Biochemist: The target is an ASCH domain-containing protein from Actinomycetes, possibly just one domain of it: MTFDSQKPPQSAVRVMHLRRPYLDLVASGAKTVEVRVTYPNRRDLAPGQLIRFQAEGAHVLTRVTRVSRYASFEEMLDHEDVAAISGVPESREELLTAIRSIYDETKESLGVITLEVHVVTSES

The starting binder is a nanobody, numbered sequentially along its chain: QVQLQESGGGLVQAGGSLRLSCAASGRTFGVRLVGWFRQAPGKEREFVAAVIVGGDNTYNADSVKGRFTISRDNAKNTVSLQMNSLKPEDTAVYYCAADSNMFDDSGPWQYWGQGTQVTVSS

The two are predicted to dock like this:
Amino acid sequence: MTFDSQKPPQSAVRVMHLRRPYLDLVASGAKTVEVRVTYPNRRDLAPGQLIRFQAEGAHVLTRVTRVSRYASFEEMLDHEDVAAISGVPESREELLTAIRSIYDETKESLGVITLEVHVVTSES
Amino acid sequence: QVQLQESGGGLVQAGGSLRLSCAASGRTFGVRLVGWFRQAPGKEREFVAAVIVGGDNTYNADSVKGRFTISRDNAKNTVSLQMNSLKPEDTAVYYCAADSNMFDDSGPWQYWGQGTQVTVSS
Repeated sequence: MTFDSQKPPQSAVRVMHLRRPYLDLVASGAKTVEVRVTYPNRRDLAPGQLIRFQAEGAHVLTRVTRVSRYASFEEMLDHEDVAAISGVPESREELLTAIRSIYDETKESLGVITLEVHVVTSES
Repeated sequence: QVQLQESGGGLVQAGGSLRLSCAASGRTFGVRLVGWFRQAPGKEREFVAAVIVGGDNTYNADSVKGRFTISRDNAKNTVSLQMNSLKPEDTAVYYCAADSNMFDDSGPWQYWGQGTQVTVSS
């Protein structure tokens, strides 16, 4: 008799794309928080979700350990560690400026979601 | 809003070295990545190397790993590509590029230079 619990059927692994340098920071553990706007298909993200980050020539499998939701990027940065998001030392203002160069006010108004992730290894 | 200017290209013999530079100007606050791409005749543009602004993290394509080194000048908004052990297949136009998008891989990088020719003779 084994006590291995069979995992119940789960949603498929979700794929998210990153520029290769940021994928490598996720793989190393330097970047642990991913930021996105809350498009409708992201409203059901929850802890335990598997996410495969992909870039040119590489991928990293992760598991979501925390999901947080905010009304704006400024509110998000009041509660999140800049270094965990970017994977490098930088100022809040540099990060906010970069984010807002990607997402305009209309996109920001959809809401902001953060995913804390940990790399899934084949060995425990 | 960001202007990129490459320099340092030219003709070099196989086994030789060149150093490319990229100067960034304009509204560079918020730029997250600076890097190099190259395009050989008849081929698609390919990634060569990148550095994350604000850190020492650098990334190289497998085809140039061990031969090319990207670096950032702490004093100025410049990024350099040291190219050693050059081969004829490194012949290409080299483009500096910059990008602010770290959250979503949604297309080409935002800013591009005009390119500089590197020709490696056998």

Where does it sit?

Structural biologist: On a mixed surface of the target. Arg19 lies in a loop beside helical Pro21 and Tyr22, Glu90, Glu93 and Glu94 form an acidic patch, and Val35, Arg36, Ile99 and Ile102 lie near the nanobody's CDR3. Every structure and every shift in binding here comes from computation, not experiment.

Biochemist: What happens with Phe29Leu + Gly54Arg?

Structural biologist: Phe29, in CDR1, rests on the target's Glu93, Glu94 and Thr97, while Gly54, in CDR2, only grazes its Val88 and Pro89. The mutant is expected to be a much stronger binder and becomes the current lead. Leu29 keeps the same partners, and Arg54 lies against Glu90 and forms a salt bridge with Glu94. Charge pairing plausibly helps, though this mutant cannot separate the two mutations.

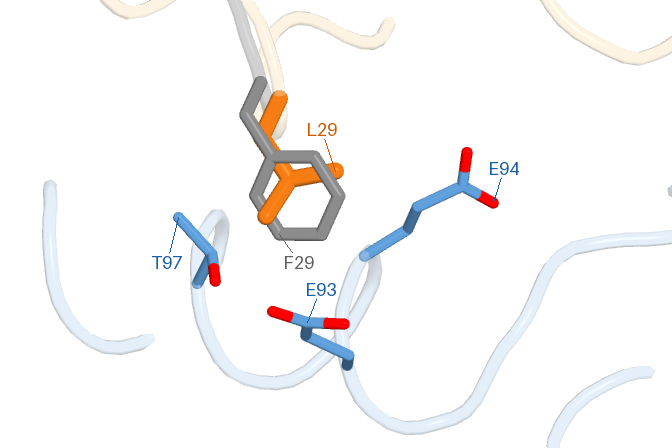
Phe29Leu beside the target's Glu93, Glu94 and Thr97, with the old side chain gray, the new one orange and target residues blue. In every panel, a dashed line is a polar contact in that particular model; the text counts only contacts that most of the models share.

Biochemist: And Asp104Tyr + Asp105Met, in CDR3?

Structural biologist: In the current lead, Asp104 skims the target's His17, Arg36 and Tyr103, and Asp105 forms a salt bridge with Arg36. The pair is predicted to diminish binding sharply. Tyr104 meets the target's Ile102 and Tyr103, and Met105 makes a backbone hydrogen bond to Arg19, but the bridge is gone. Removing two acids near target arginines may be the cost.

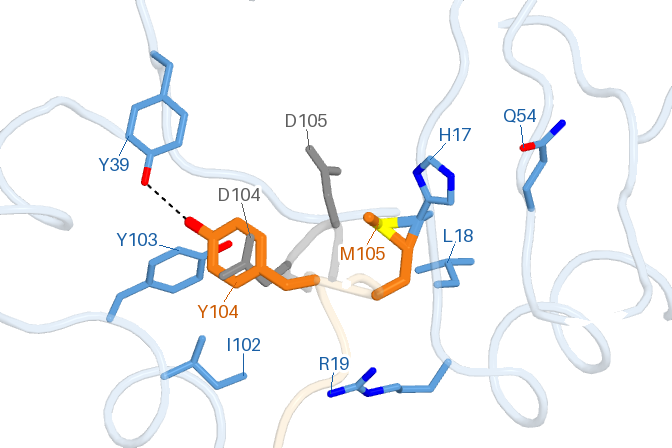
Asp104Tyr + Asp105Met near the target's His17, Arg19, Ile102 and Tyr103.

Biochemist: What about Asp105Ile alone?

Structural biologist: That replaces the acid paired with the target's Arg36, and the mutant is expected to be a weaker binder. Ile105 leans on Arg19, and the binder's Asp104 takes over the bridge, but Leu29 loses its hold on the target helix. Asp105 may help position the whole nanobody.

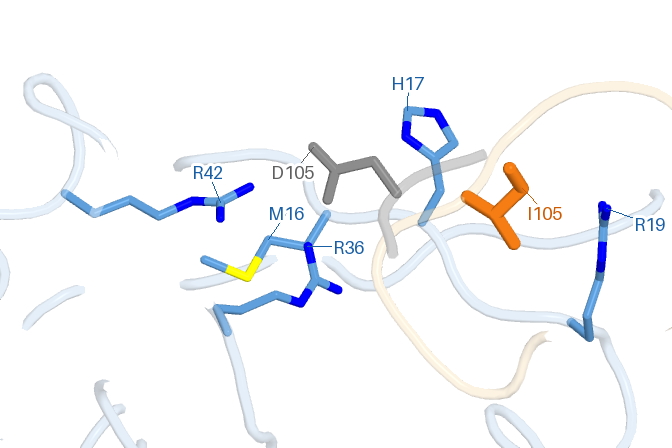
Asp105Ile with the target's His17, Arg19, Arg36 and Arg42.

Biochemist: How does Leu29Lys fare?

Structural biologist: Leu29 lies on the target's Glu93, Glu94 and Thr97. Lysine is predicted to diminish binding. Despite those glutamates, it finds no stable contact. This spot seems to favor nonpolar packing against the helix over an opposite charge.

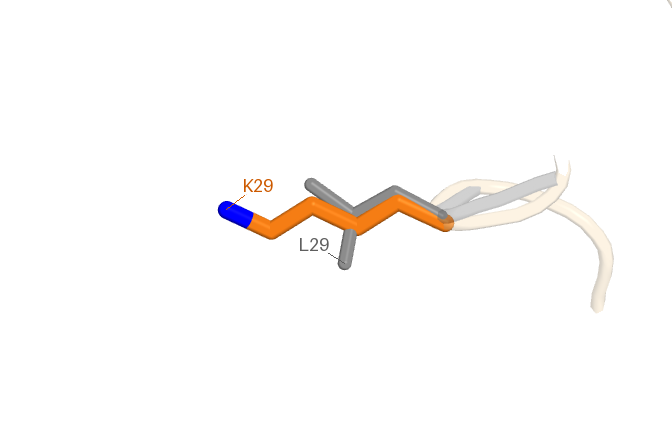
Leu29Lys, with the old binder laid onto the new pose and no target residue close enough to draw.

Biochemist: And Asp104Leu?

Structural biologist: Asp104 only brushes the target's His17, Arg36 and Tyr103. The mutant is expected to be a weaker binder. Leucine sits just as loosely, and the binder's Tyr59 loses a hydrogen bond to the target's Arg20. An acid may help near these basic residues even without close contact.

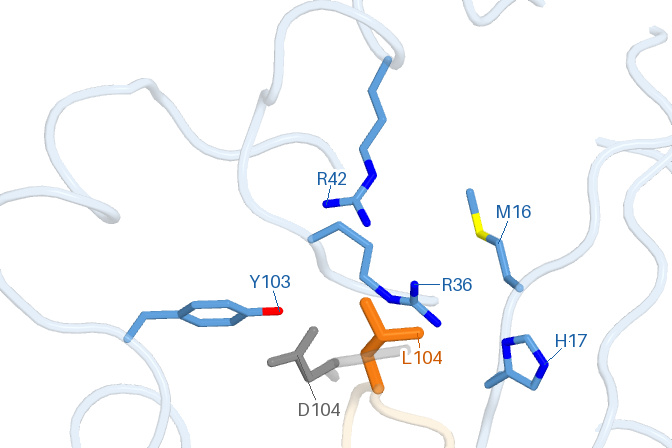
Asp104Leu near the target's His17, Arg36, Arg42 and Tyr103.

Biochemist: What does Gly107Ala do?

Structural biologist: Gly107, in CDR3, hydrogen-bonds through its backbone to the target's Arg19. Predicted binding is essentially unchanged, so the current lead stays. Alanine keeps that bond, although neighboring Pro108 loses its own. There appears to be room for a methyl group.

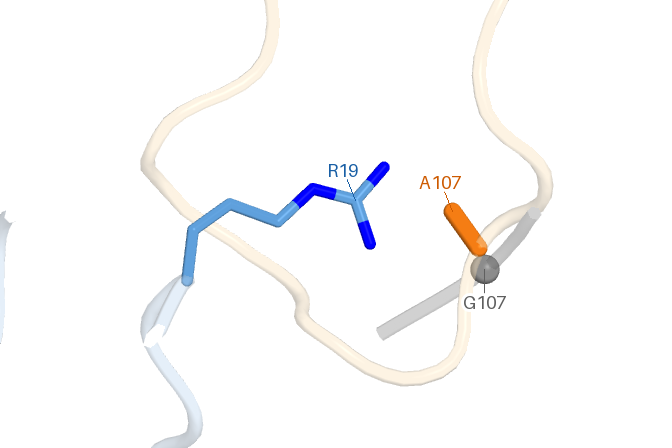
Gly107Ala beside the target's Arg19.

Biochemist: What about Asp105Trp?

Structural biologist: Again the starting point is the salt bridge to the target's Arg36. Tryptophan is predicted to diminish binding. Like isoleucine, it settles against Arg19 while Asp104 inherits the bridge and Leu29 loses contacts. Nonpolar bulk apparently cannot replace this acid.

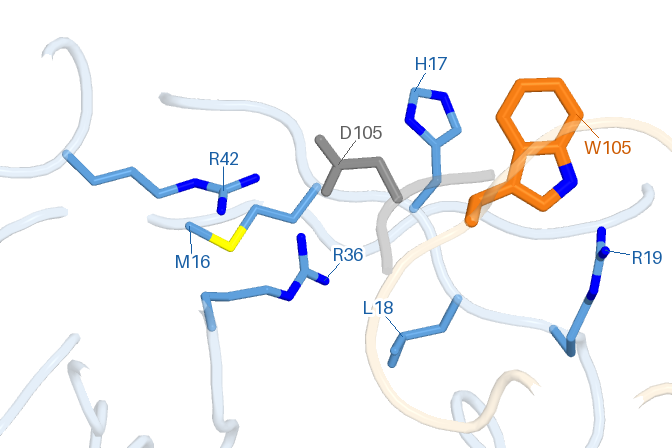
Asp105Trp with the target's His17, Leu18, Arg19, Arg36 and Arg42.

Biochemist: And Gly30Val + Phe103Ile?

Structural biologist: Gly30, in CDR1, grazes the target's Glu94, Thr97 and Ala98. Phe103, in CDR3, nestles against its Val35, Ile85, Leu95 and Ile99, with a backbone hydrogen bond to Arg36. The mutant is expected to bind about equally well and is not kept. Val30 reaches the target's Ser101, while Ile103 retains Val35, Ile99 and the hydrogen bond. Both may be tolerated, or their effects may cancel.

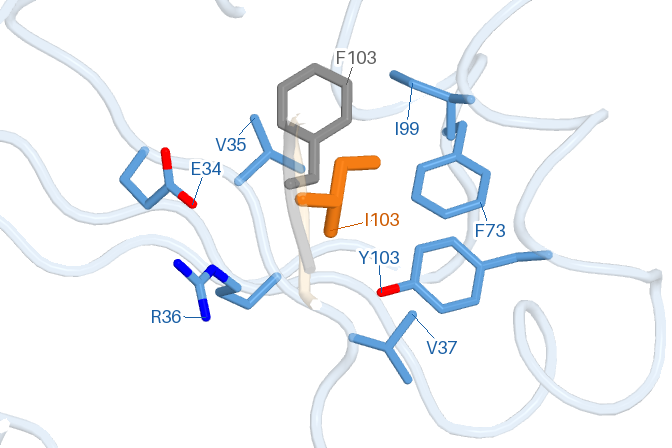
Phe103Ile among the target's Val35, Arg36, Ile99 and Tyr103.

Biochemist: How about Asp104Ser?

Structural biologist: This swaps the acid loosely facing the target's His17, Arg36 and Tyr103 for a small polar group. It is predicted to diminish binding. Serine only skims His17, Leu18 and Arg19. Since leucine also falls short, the missing charge is a likelier cause than size.

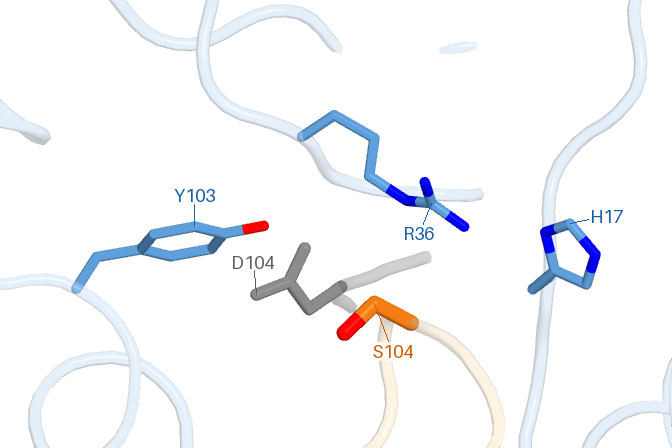
Asp104Ser near the target's His17, Arg36 and Tyr103.

Biochemist: What happens with Arg32Gln?

Structural biologist: Arg32, in CDR1, touches the target's Tyr22 and Ala98 and forms a salt bridge with Glu90. The mutant is expected to be a stronger binder and is now the current lead. Gln32 hydrogen-bonds to Tyr22 and Glu90 and keeps Ala98, while the binder's Arg54 gains a bridge to Glu90. Perhaps a neutral amide stops two arginines from competing for one acid.

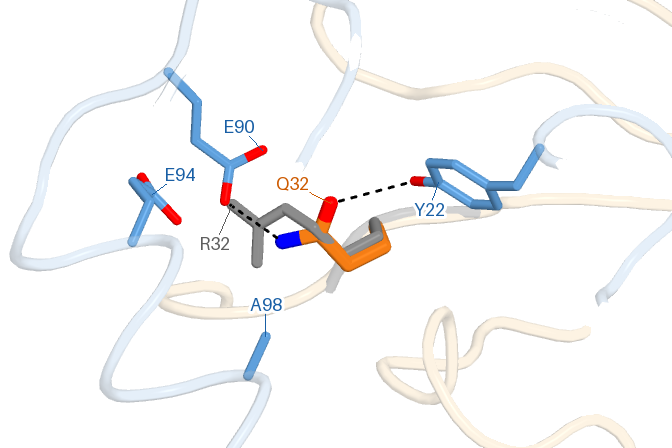
Arg32Gln with the target's Tyr22, Glu90, Glu94 and Ala98.

Biochemist: And Met102Arg?

Structural biologist: Met102, in CDR3, rests against the target's Tyr22 and Ser86. Arginine is predicted to diminish binding, even though it keeps Tyr22, bridges to Glu90 and makes a backbone-to-backbone hydrogen bond with Arg19. Those gains don't explain the result, but placing a charge in partly nonpolar surroundings may be costly.

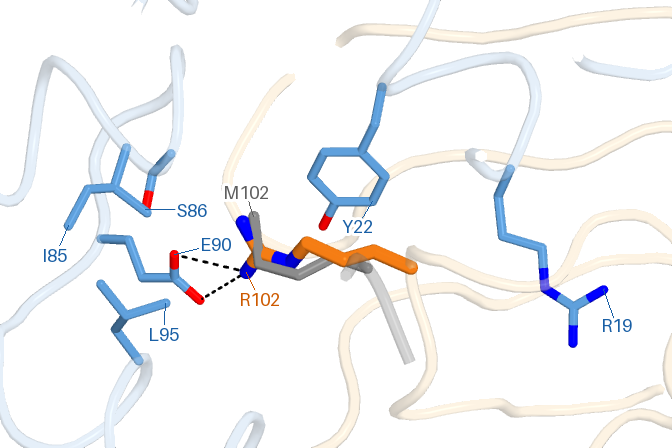
Met102Arg among the target's Arg19, Tyr22, Ser86 and Glu90.

Biochemist: What about Asp99Trp?

Structural biologist: Asp99, in CDR3, forms a salt bridge with the target's Arg19. The mutant is expected to be a far weaker binder. No reliable pose emerges, so its contacts are unknown. Lost charge pairing and added bulk could both contribute.

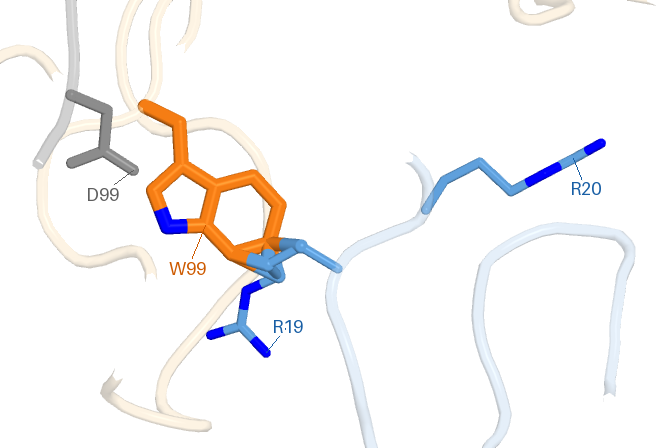
Asp99Trp near the target's Arg19 and Arg20.

Biochemist: What does Arg54Gly do?

Structural biologist: Arg54 now forms salt bridges with the target's Glu90 and Glu94. Restoring glycine is predicted to diminish binding greatly. Both bridges vanish, leaving a glancing touch on Val88 and Pro89. This isolates Arg54 as a major contributor and suggests it drove much of the first mutant's gain.

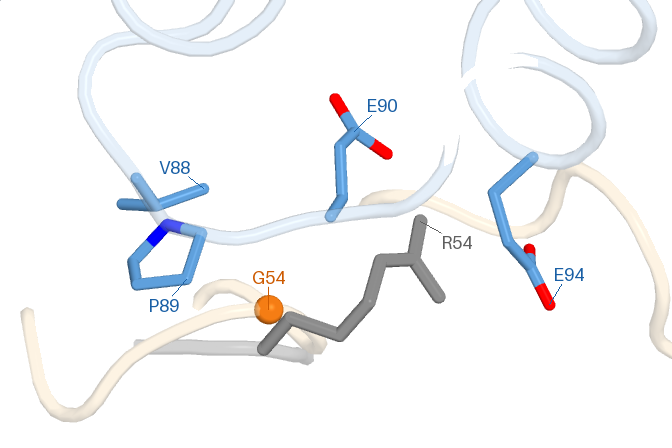
Arg54Gly with the target's Val88, Pro89, Glu90 and Glu94.

Biochemist: And Ser106Tyr?

Structural biologist: Ser106, in CDR3, hardly reaches the target's Arg19. The mutation leaves predicted binding about level and is not carried forward. Tyrosine makes no closer contact, so this side chain probably lies outside the main interface.

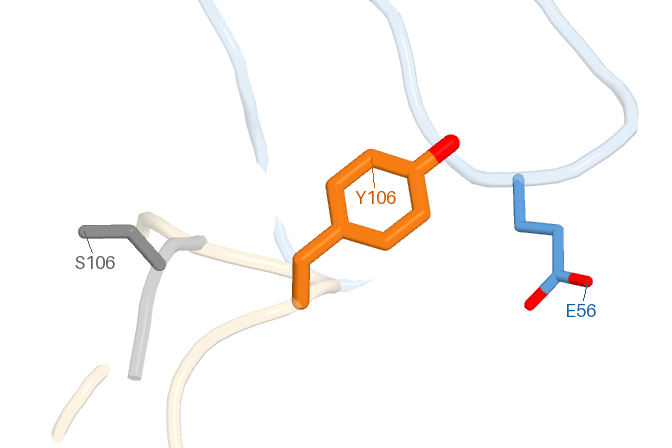
Ser106Tyr near the target's Glu56, with the old binder laid onto the new pose.

Biochemist: How does Tyr59Ile fare?

Structural biologist: Tyr59, in CDR2, lies against the target's Arg20. The mutant is expected to be a weaker binder. Isoleucine touches both Arg20 and Pro21, so the contacts offer no clear reason. An aromatic ring may simply suit the arginine better.

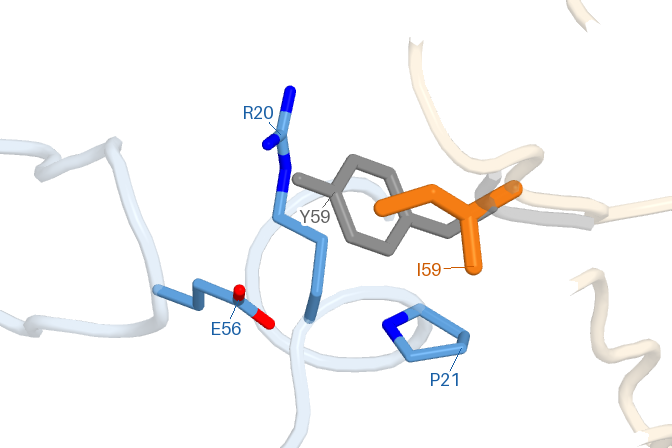
Tyr59Ile beside the target's Arg20, Pro21 and Glu56.

Biochemist: What about Met102Trp?

Structural biologist: Met102 sits on the target's Tyr22 and Ser86. Tryptophan is predicted to boost binding, making this mutant the current lead. It contacts the target's Tyr22, Val35, Leu95, Ile99 and Ile102, hydrogen-bonds to Glu34 and pairs its backbone with that of Arg19. Arginine makes that backbone bond too, so the gain more likely comes from a large neutral ring filling a hydrophobic pocket.

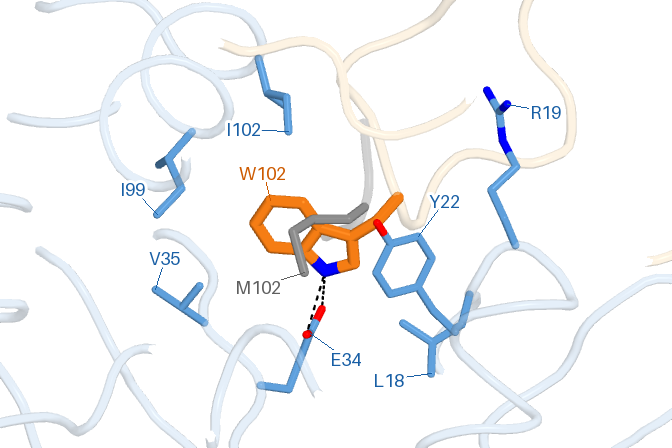
Met102Trp among the target's Tyr22, Glu34, Val35, Ile99 and Ile102.

Biochemist: And Asp99Asn + Asp104Lys?

Structural biologist: Both acids now engage the target's Arg19, Asp99 by a salt bridge and Asp104 by a backbone hydrogen bond. The mutant is expected to be a much weaker binder, and it cannot be placed with confidence. Making CDR3 more positive beside an arginine is a plausible cause, but neither mutation can be singled out.

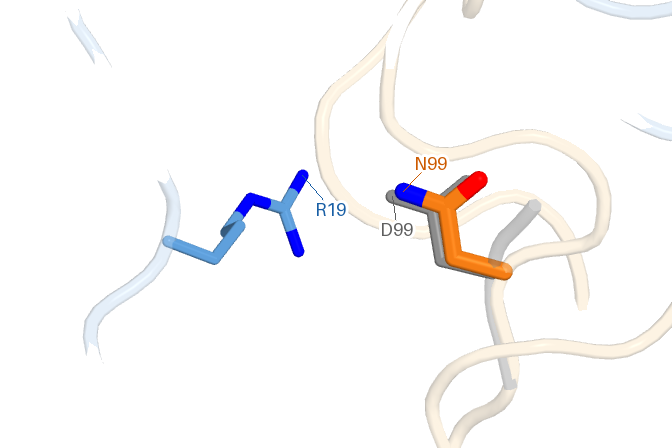
Asp99Asn beside the target's Arg19, with the mutant laid onto the earlier design's pose.

Biochemist: What happens with Ser100Asp?

Structural biologist: Ser100, in CDR3, touches the target's Ala98 and hydrogen-bonds to the target's Ser101. Aspartate is predicted to diminish binding severely. With no trustworthy pose the reason is uncertain, but a larger, charged group may not fit against this helix.

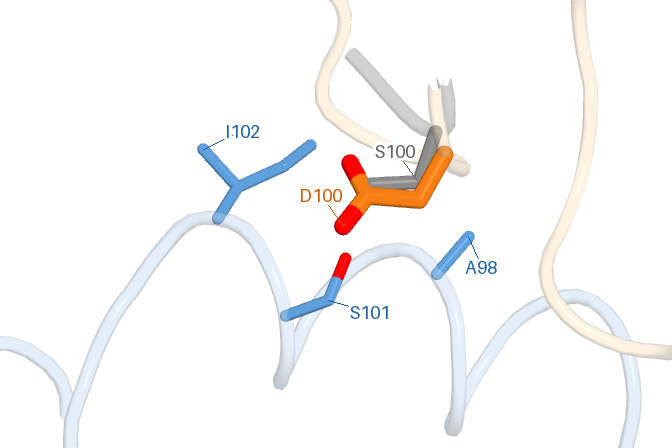
Ser100Asp near the target's Ala98, Ser101 and Ile102, with the mutant laid onto the earlier design's pose.

Biochemist: Which design comes out best overall?

Structural biologist: The one carrying Phe29Leu + Arg32Gln + Gly54Arg + Met102Trp. It is expected to be a far stronger binder than the starting nanobody, and its interface is modelled with confidence. Its sequence is: QVQLQESGGGLVQAGGSLRLSCAASGRTLGVQLVGWFRQAPGKEREFVAAVIVRGDNTYNADSVKGRFTISRDNAKNTVSLQMNSLKPEDTAVYYCAADSNWFDDSGPWQYWGQGTQVTVSS

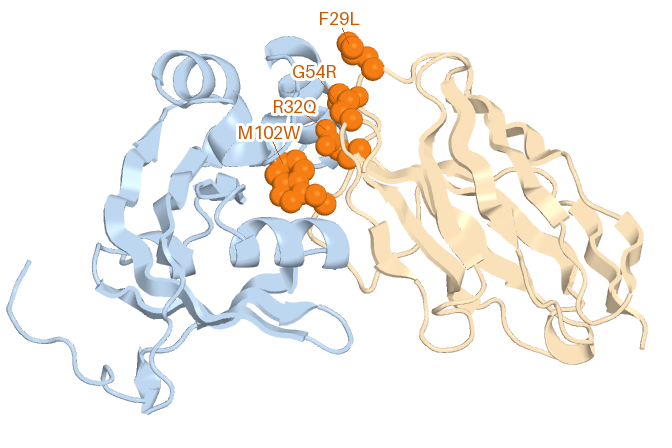
The final complex, with the target pale blue, the binder pale orange and side chains that differ from the start as orange spheres.

Biochemist: So what does this target want from a binder?

Structural biologist: The predictions favor three main anchors on the binder: Arg54 against the target's Glu90 and Glu94, Asp99 paired with its Arg19, and Trp102 in the pocket lined by its Tyr22, Val35 and Ile99. Around them, they favor neutral, hydrogen-bonding Gln32, nonpolar Leu29, aromatic Tyr59, small Ser100, and acids at 104 and 105 near the target's basic residues. Binder residues Leu33 and Ile52 cover the target's Pro21 and Tyr22 but are untested, while positions 106 and 107 tolerate the changes tried.

The predictions argue against removing those CDR3 acids or Arg54, and against lysine at 29, aspartate at 100 or arginine at 102. A nearby opposite charge is not enough, since the side chain apparently must also suit the surface it lies against.